Interviewer: The target is an intracellular proteinase inhibitor BsuPI domain-containing protein from Bacillaceae.

Target sequence: MFKYAMIGTMVLLTLSGCGEENSLMNTNNESSEQVSGSSGIVAGSLEPTLTLSATENDTATFLYRIQNQTEQVQTIHFPSSQTYDYTLFNDEGEALKTYSANKSFVKEEENVELKQAEVLEYTIMIEDLKPGSYTLDMWLATEEQFKQTVNFSIE

Starting nanobody, numbered sequentially: ELQLVESGGGLVQAGGSLTVSCAASGFSIELKLMGWSRQAPGKERELVAGILTDGSTEYADTVKGRFTISRDNAKNTLYLQMNSLKPEDTAMYYCARAMRFVAGSTSGFDYWGQGTQVTVSG

Co-folded model of the target and the binder:
Amino acid sequence: MFKYAMIGTMVLLTLSGCGEENSLMNTNNESSEQVSGSSGIVAGSLEPTLTLSATENDTATFLYRIQNQTEQVQTIHFPSSQTYDYTLFNDEGEALKTYSANKSFVKEEENVELKQAEVLEYTIMIEDLKPGSYTLDMWLATEEQFKQTVNFSIE
Amino acid sequence: ELQLVESGGGLVQAGGSLTVSCAASGFSIELKLMGWSRQAPGKERELVAGILTDGSTEYADTVKGRFTISRDNAKNTLYLQMNSLKPEDTAMYYCARAMRFVAGSTSGFDYWGQGTQVTVSG
């Protein structure tokens, strides 16, 4: 299935493999980078979710949420005015749209502090969609990306 | 064509209650990021309360336990119920919509109303 292969390709994080020799030395590192030590941080600190909230005609609306699961204040650091990115794929696994592709961003850093249970939330609208099946990959433009994937259809 | 119109402000005594309303037109508030901010004379605008797309709510520390944000999707109207009002709550109260919600910040809000004045005496 192209959709899942494209998700896997993007999500394989093998884009680090385009880092050449790092891919060899990082074979276990990349494949195991989230296996043991780090999963507790994701599961125990900041929880990402991505859901389809509405479809109307040729438009899909998504909710992307990062929630602080801890009692400690957590800080998300954005190194520029780009705070997120996404790629939309069709059911053949072809990338149709990337949020950042037609945009310019400035070096305006931002720190977002989340107290216990507080959220960072985005509403995303993707317009001009033909009927069909799609996959949306979305992530924060931060060192820890909190990548999420959702499959959806337009009638 | 998007509009947010606040109403219900007024003069109230300390310890009293007041509800302000925000009628939205040009878009549906259902499943949207909405909030209330306020600006007192000589102070910067601050986020008071937010309601997220799933209906969960967040509040500034200065109003937690006293203020309640809510929405009526059928009337396309956002509310702020303010209880146990203090003179420090005196401000212009603004309704807003966001594409990005960050607690304690107005940085993600892209549409603002004209505001409604709340004055707490005593």
């Amino acid at each position: 299935m192209f959709k899942y292969a494209m998700i896997g390709t993007m999500v394989l994080l093998t884009l680090s493999g385009c880092g050449e020799e790092n891919s060899l030395m990082n074979t276990n590192n990349e494949s195991s980078e989230q296996v043991s030590g780090s999963s507790g941080i994701v599961a125990g600190s900041l929880e990402p979710t991505l859901t389809l909230s509405a479809t109307e005609n040729d438009t899909a609306t998504f909710l992307y949420r990062i929630q602080n699961q801890t009692e400690q204040v957590q800080t998300i650091h954005f190194p520029s005015s780009q705070t997120y990115d996404y790629t939309l794929f069709n059911d053949e696994g072809e990338a149709l749209k990337t949020y950042s592709a037609n945009k310019s961003f400035v070096k305006e850093e931002e720190n977002v502090e989340l107290k216990q249970a507080e959220v960072l939330e985005y509403t995303i609208m993707i317009e001009d969609l033909k009927p069909g099946s799609y996959t949306l990959d979305m992530w924060l433009a931060t060192e820890e990306q909190f990548k999420q994937t959702v499959n959806f259809s337009i009638e | 064509e998007l509009q947010l119109v606040e109403s219900g402000g007024g003069l109230v005594q300390a310890g009293g209650s007041l509800t302000v309303s925000c009628a939205a037109s040009g878009f549906s508030i259902e499943l949207k990021l909405m909030g209330w901010s306020r600006q007192a004379p000589g102070k910067e605008r601050e986020l008071v309360a937010g309601i997220l797309t799933d209906g969960s709510t967040e509040y500034a520390d200065t109003v937690k336990g006293r203020f309640t944000i809510s929405r009526d999707n059928a009337k396309n109207t956002l509310y702020l119920q303010m209880n146990s009002l203090k003179p420090e709550d005196t401000a212009m109260y603004y309704c807003a919509r966001a594409m990005r919600f960050v607690a304690g910040s107005t940085s993600g809000f892209d549409y603002w109303g004209q505001g409604t004045q709340v004055t707490v005496s005593g």

All structures and changes in binding discussed here come from computation, not measurement.

What happens when the binder takes Leu33 to Tyr and Leu52 to Lys?

Designer: Leu33 in CDR1 rests against the target's Glu121 and Tyr122, and Leu52 in CDR2 also meets Glu121. The predicted effect is strongly negative. No reliable pose emerges, and neither substitution can be blamed alone.

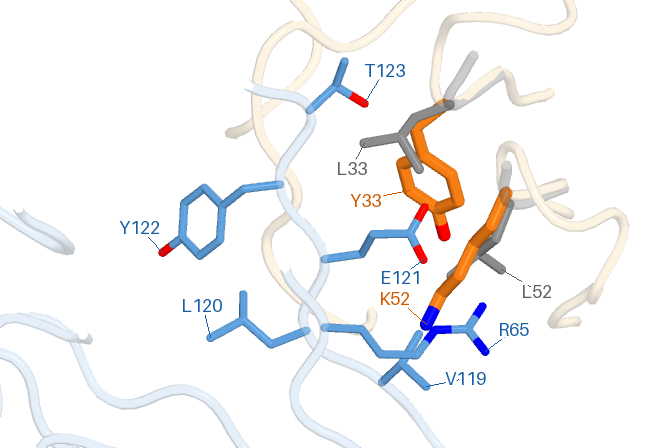
Leu33 to Tyr and Leu52 to Lys overlaid on the earlier pose, with old side chains gray, new ones orange, and target residues, including Glu121 and Tyr122, blue. These views use one predicted model apiece and draw its polar contacts as dashes; the text follows the consensus of the predictions, so the two can differ.

Interviewer: And Met99 to Ser with Arg100 to His, in CDR3?

Designer: Met99 touches target Thr123, and their backbones share a hydrogen bond. Arg100 forms a salt bridge with target Glu110, lies against Leu120 and Tyr122, and hydrogen-bonds to that tyrosine. This mutant badly underperforms the start in silico. Its placement is uncertain, though losing arginine's interactions may contribute.

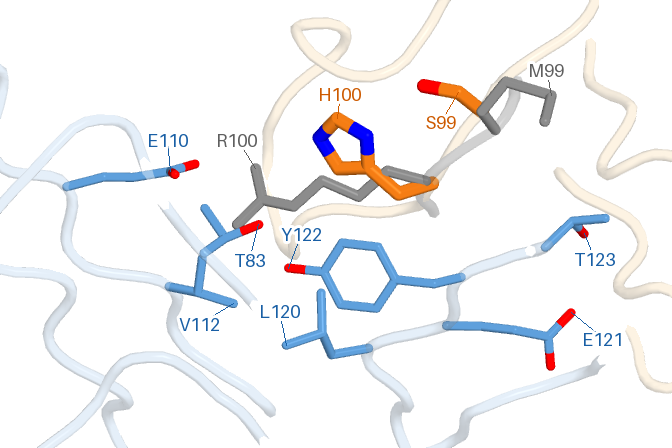
Met99 to Ser and Arg100 to His overlaid on the earlier pose near target Glu110, Tyr122 and Thr123.

Interviewer: What about Leu52 to His?

Designer: That replaces the leucine beside target Glu121, with a large negative predicted effect. There is no trustworthy pose, but a rigid, polar ring may fit poorly here.

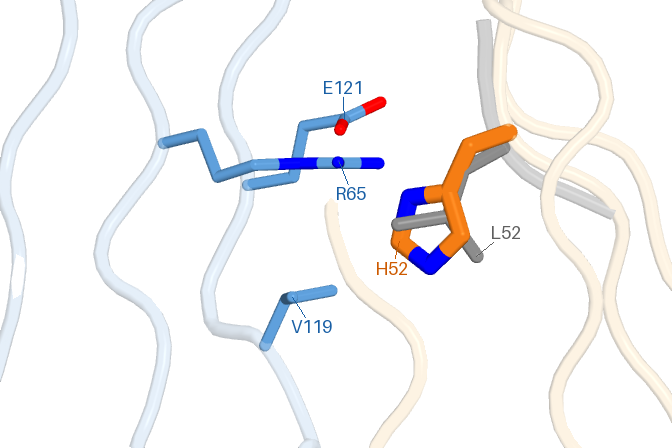
Leu52 to His overlaid on the earlier pose near target Arg65, Val119 and Glu121.

Interviewer: Suppose Leu52 to His comes with Glu58 to Arg?

Designer: Besides the Glu121 contact, this changes a CDR2 residue that hydrogen-bonds to the backbone of target Val119. The pair underperforms heavily in silico, without a dependable pose. Arginine evidently cannot rescue the histidine, and the start remains the best design so far.

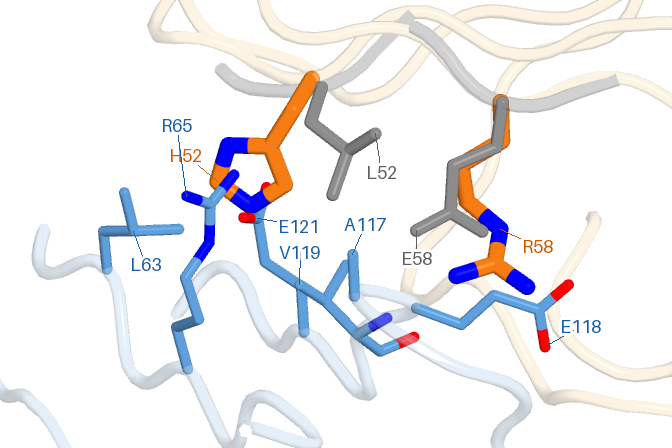
Leu52 to His and Glu58 to Arg overlaid on the earlier pose near target Glu118, Val119 and Glu121.

Interviewer: How does Met99 to Asn fare?

Designer: Methionine offers both packing and a backbone hydrogen bond at target Thr123. The predicted effect is positive, so Asn99 is carried forward. The bond survives while the packing goes, suggesting that a hydrophobic side chain is unnecessary here, although the contacts don't explain the gain.

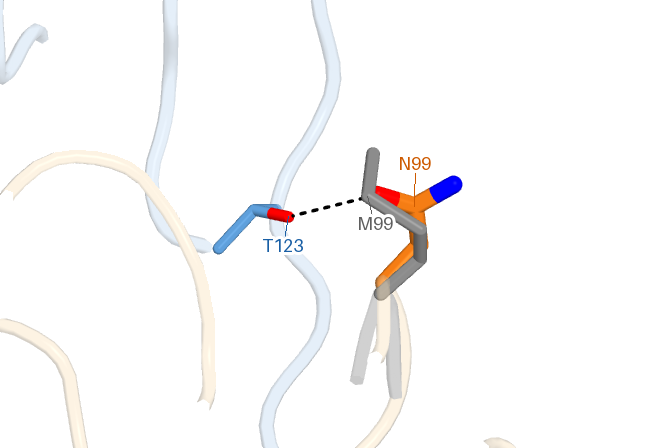
Met99 to Asn beside target Thr123.

Interviewer: On that background, what does Arg100 to His do?

Designer: The arginine engages target Glu110, Leu120 and Tyr122. In silico, this mutant greatly underperforms the best design so far and cannot be placed with confidence. Histidine is shorter and mostly uncharged, so it probably cannot sustain the salt bridge.

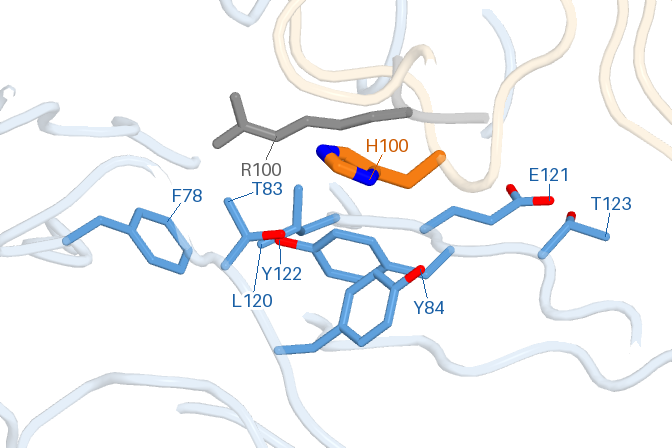
Arg100 to His near target Thr83, Leu120 and Tyr122.

Interviewer: And Ala103 to Pro?

Designer: This CDR3 alanine sits against target Glu118. The mutant outperforms in silico, and proline stays. It reaches target Leu114 and Val119 as well as Glu118, while binder Leu31 picks up target Ala54 and binder Arg100 picks up Thr83. The ring probably fills more space and may steady the loop.

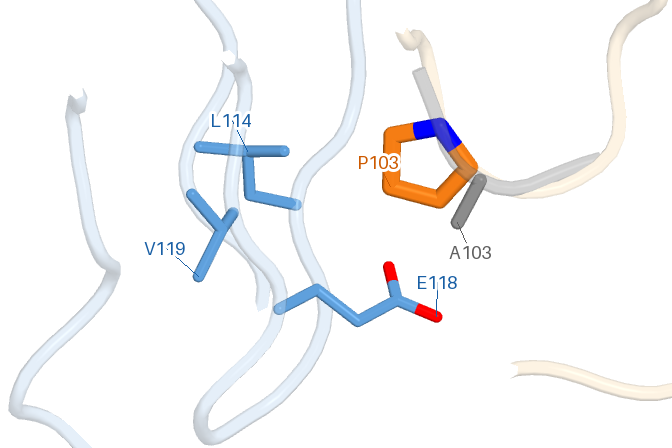
Ala103 to Pro beside target Leu114, Glu118 and Val119.

Interviewer: What comes of Leu33 to Ala?

Designer: At this stage Leu33 contacts target Glu121 and Thr123. The predicted effect is strongly positive, making this the best design so far. Alanine only grazes Glu121, but the binder shifts, bringing its Lys32 against target Thr123 and its Thr53 against Glu121. Removing bulk seems to let the neighbours settle closer.

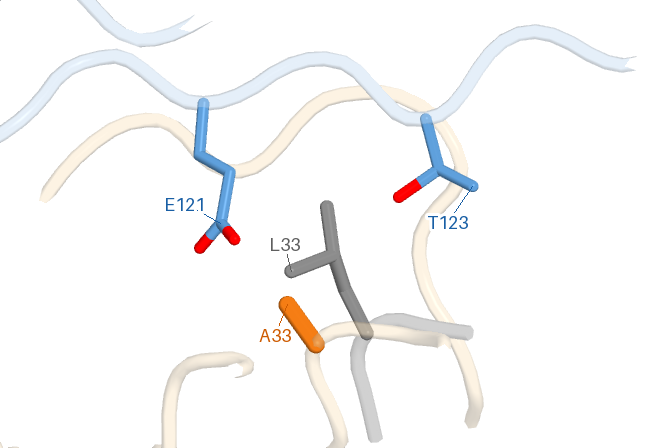
Leu33 to Ala beside target Glu121 and Thr123.

Interviewer: How about Leu52 to Lys with Ser107 to Arg?

Designer: Leu52 now lies against target Val119 and Glu121, while Ser107 in CDR3 just brushes Glu110. The predicted effect is negative, so neither is kept. In a shifted pose, Arg107 forms salt bridges with target Glu108 and Glu110, but Lys52 loses Val119. That loss may outweigh the new charge pairs, though the two effects cannot be separated.

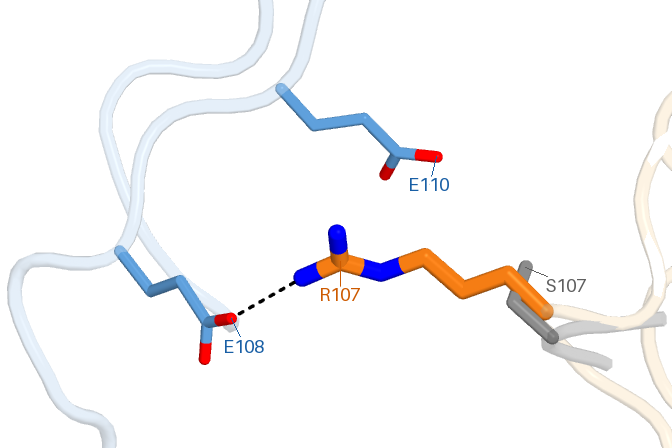
Ser107 to Arg beside target Glu108 and Glu110.

Interviewer: And Lys32 to Phe with Asn99 to Gln?

Designer: Both meet target Thr123, Lys32 by packing from CDR1 and Asn99 through its backbone. Together the substitutions outperform in silico, and both are retained. The pose moves: Phe32 spans target Thr123 and Met125, and Gln99 adds a hydrogen bond to the Thr123 backbone. Binder Leu31 also gains contact with target Thr61 and bonds through its backbone to Thr123. Aromatic packing and extra hydrogen bonding could each help, but neither substitution is isolated.

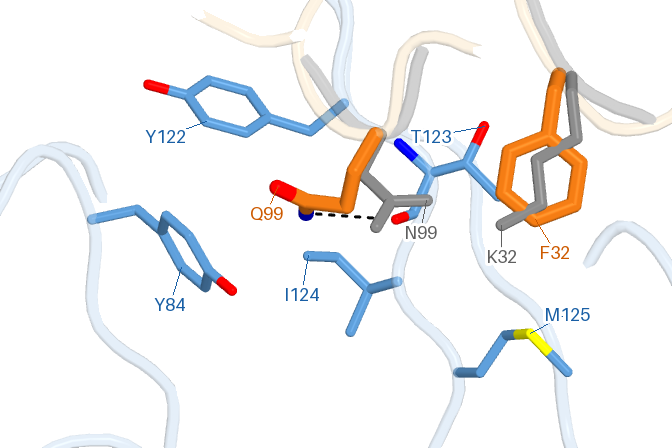
Lys32 to Phe and Asn99 to Gln near target Thr123 and Met125.

Interviewer: What does Phe101 to Trp change?

Designer: Phe101 in CDR3 bonds backbone to backbone with target Glu121. The predicted effect is neutral, so phenylalanine stays. Tryptophan keeps that bond, which presumably depends little on which ring is attached.

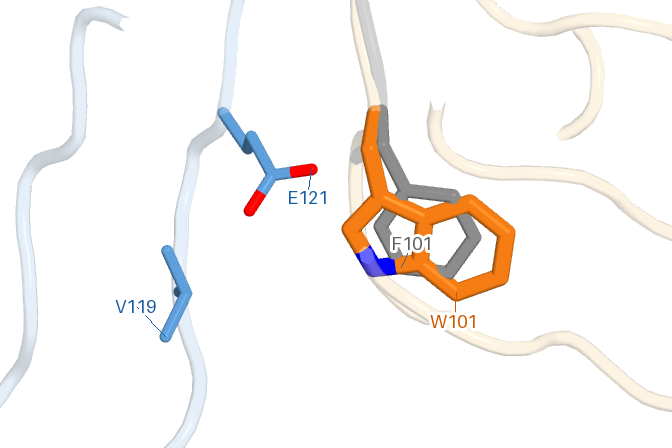
Phe101 to Trp beside target Val119 and Glu121.

Interviewer: And Arg100 to Tyr?

Designer: Arginine lies across target Thr83, Leu120 and Tyr122, with its Glu110 salt bridge and Tyr122 hydrogen bond. Tyrosine underperforms in silico and is dropped. Only packing against Tyr122 remains, suggesting that a ring cannot replace arginine's reach and charge.

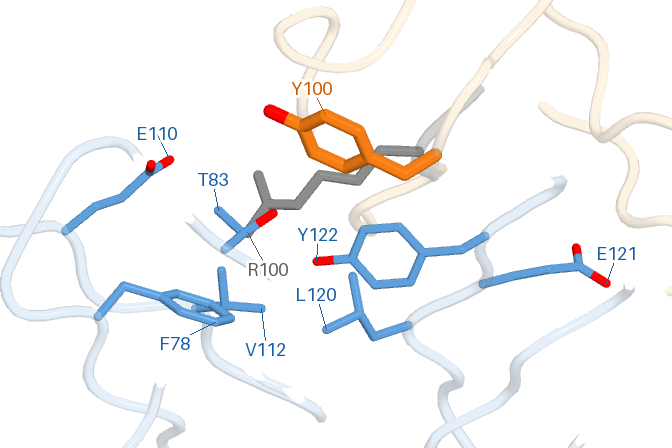
Arg100 to Tyr near target Glu110, Leu120 and Tyr122.

Interviewer: What about Arg100 to Lys?

Designer: The same contacts are at stake, and the mutant comes out about level in silico. Lysine loses Thr83 and the hydrogen bond but keeps the salt bridge and packing against Leu120 and Tyr122. A long, positive side chain appears to be what matters. Arginine remains.

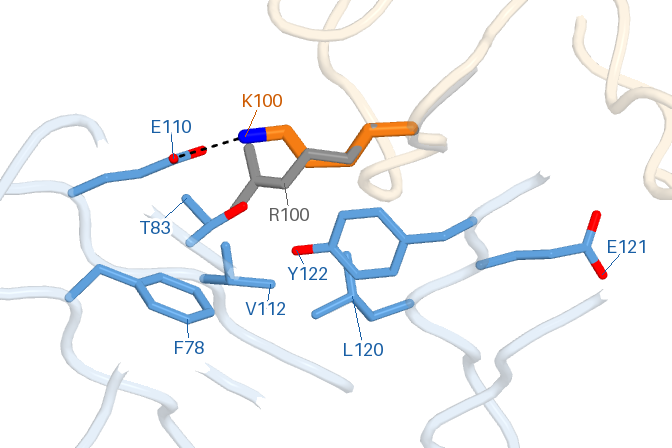
Arg100 to Lys near target Glu110, Leu120 and Tyr122.

Interviewer: How does Leu31 to Trp do?

Designer: Leu31 in CDR1 touches target Ser53, Ala54 and Thr61, and its backbone bonds to Thr123. Predicted binding is essentially unchanged, so leucine stays. Tryptophan holds everything except Thr61, and its extra size seems to add nothing.

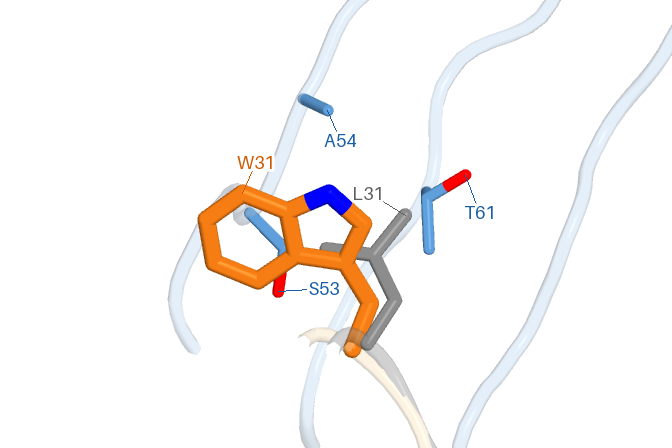
Leu31 to Trp beside target Ser53, Ala54 and Thr61.

Interviewer: And the binder's Thr53 to Ile?

Designer: This CDR2 threonine rests on target Leu63 and Glu121, hydrogen-bonding to the latter through both backbone and side chain. The predicted effect is negligible, and threonine is kept. Isoleucine preserves the packing and backbone bond, so the hydroxyl looks dispensable.

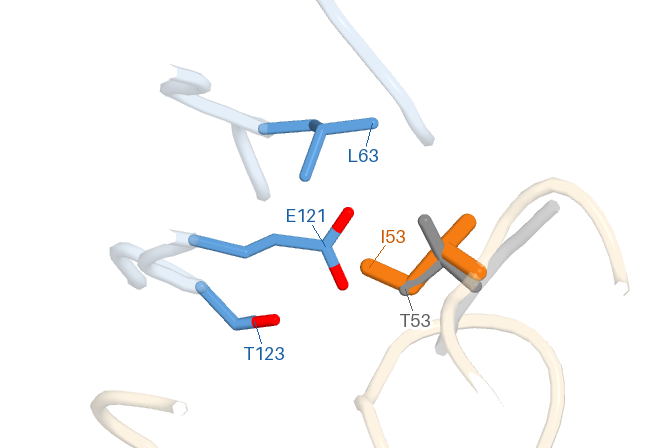
Thr53 to Ile near target Leu63 and Glu121.

Interviewer: What happens with Ala33 to Arg?

Designer: Alanine makes only glancing contact with target Glu121 and Thr123. This mutant underperforms by a wide margin in silico. Arginine finds no stable partner, and the pose shifts. Binder Phe101 gains packing against target Val119 and Glu121, but binder Leu52 loses both, and Leu31 loses target Ala54. Bulk here probably displaces the neighbouring loops, despite the nearby opposite charge.

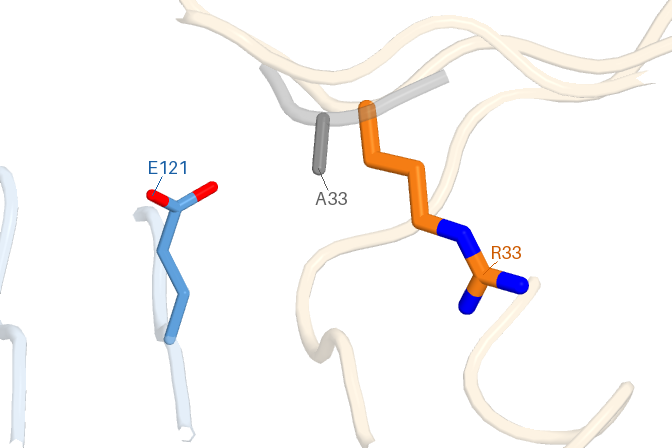
Ala33 to Arg beside target Glu121.

Interviewer: Which design is best overall?

Designer: The one carrying Lys32 to Phe, Leu33 to Ala, Met99 to Gln and Ala103 to Pro. It far outperforms the start in silico, with a confidently modelled interface.

Its sequence: ELQLVESGGGLVQAGGSLTVSCAASGFSIELFAMGWSRQAPGKERELVAGILTDGSTEYADTVKGRFTISRDNAKNTLYLQMNSLKPEDTAMYYCARAQRFVPGSTSGFDYWGQGTQVTVSG

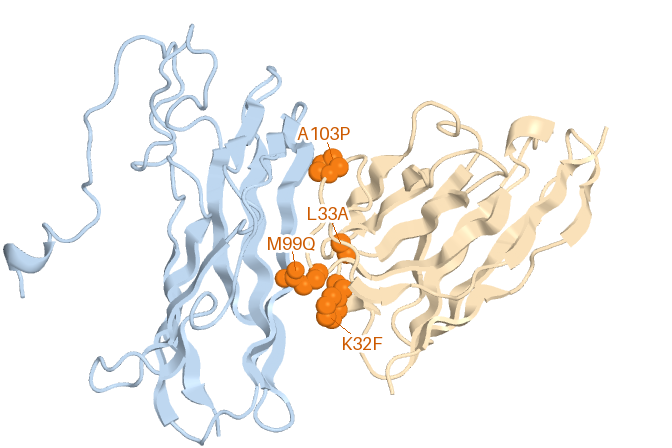
The whole final complex, with the target pale blue, the binder pale orange, and side chains that differ from the start as orange spheres.

Interviewer: So what does this target want from a binder?

Designer: The predictions favor backbone hydrogen bonds from binder positions 31, 53, 99 and 101 to the target strand carrying Glu121 and Thr123. Around these, they favor nonpolar packing: leucine at 52 against target Val119, proline at 103 reaching Leu114, and phenylalanine at 32 reaching Met125, paired with a polar glutamine at 99. Position 100 suits arginine or lysine, which can pair with target Glu110 while lying along Leu120 and Tyr122. Position 33 does best small.

Tryptophan at 31 or 101 and isoleucine at 53 are tolerated without predicted benefit. The predictions argue against bulk at 33, histidine at 52, histidine or tyrosine at 100, and counting on added salt bridges to make up for lost packing.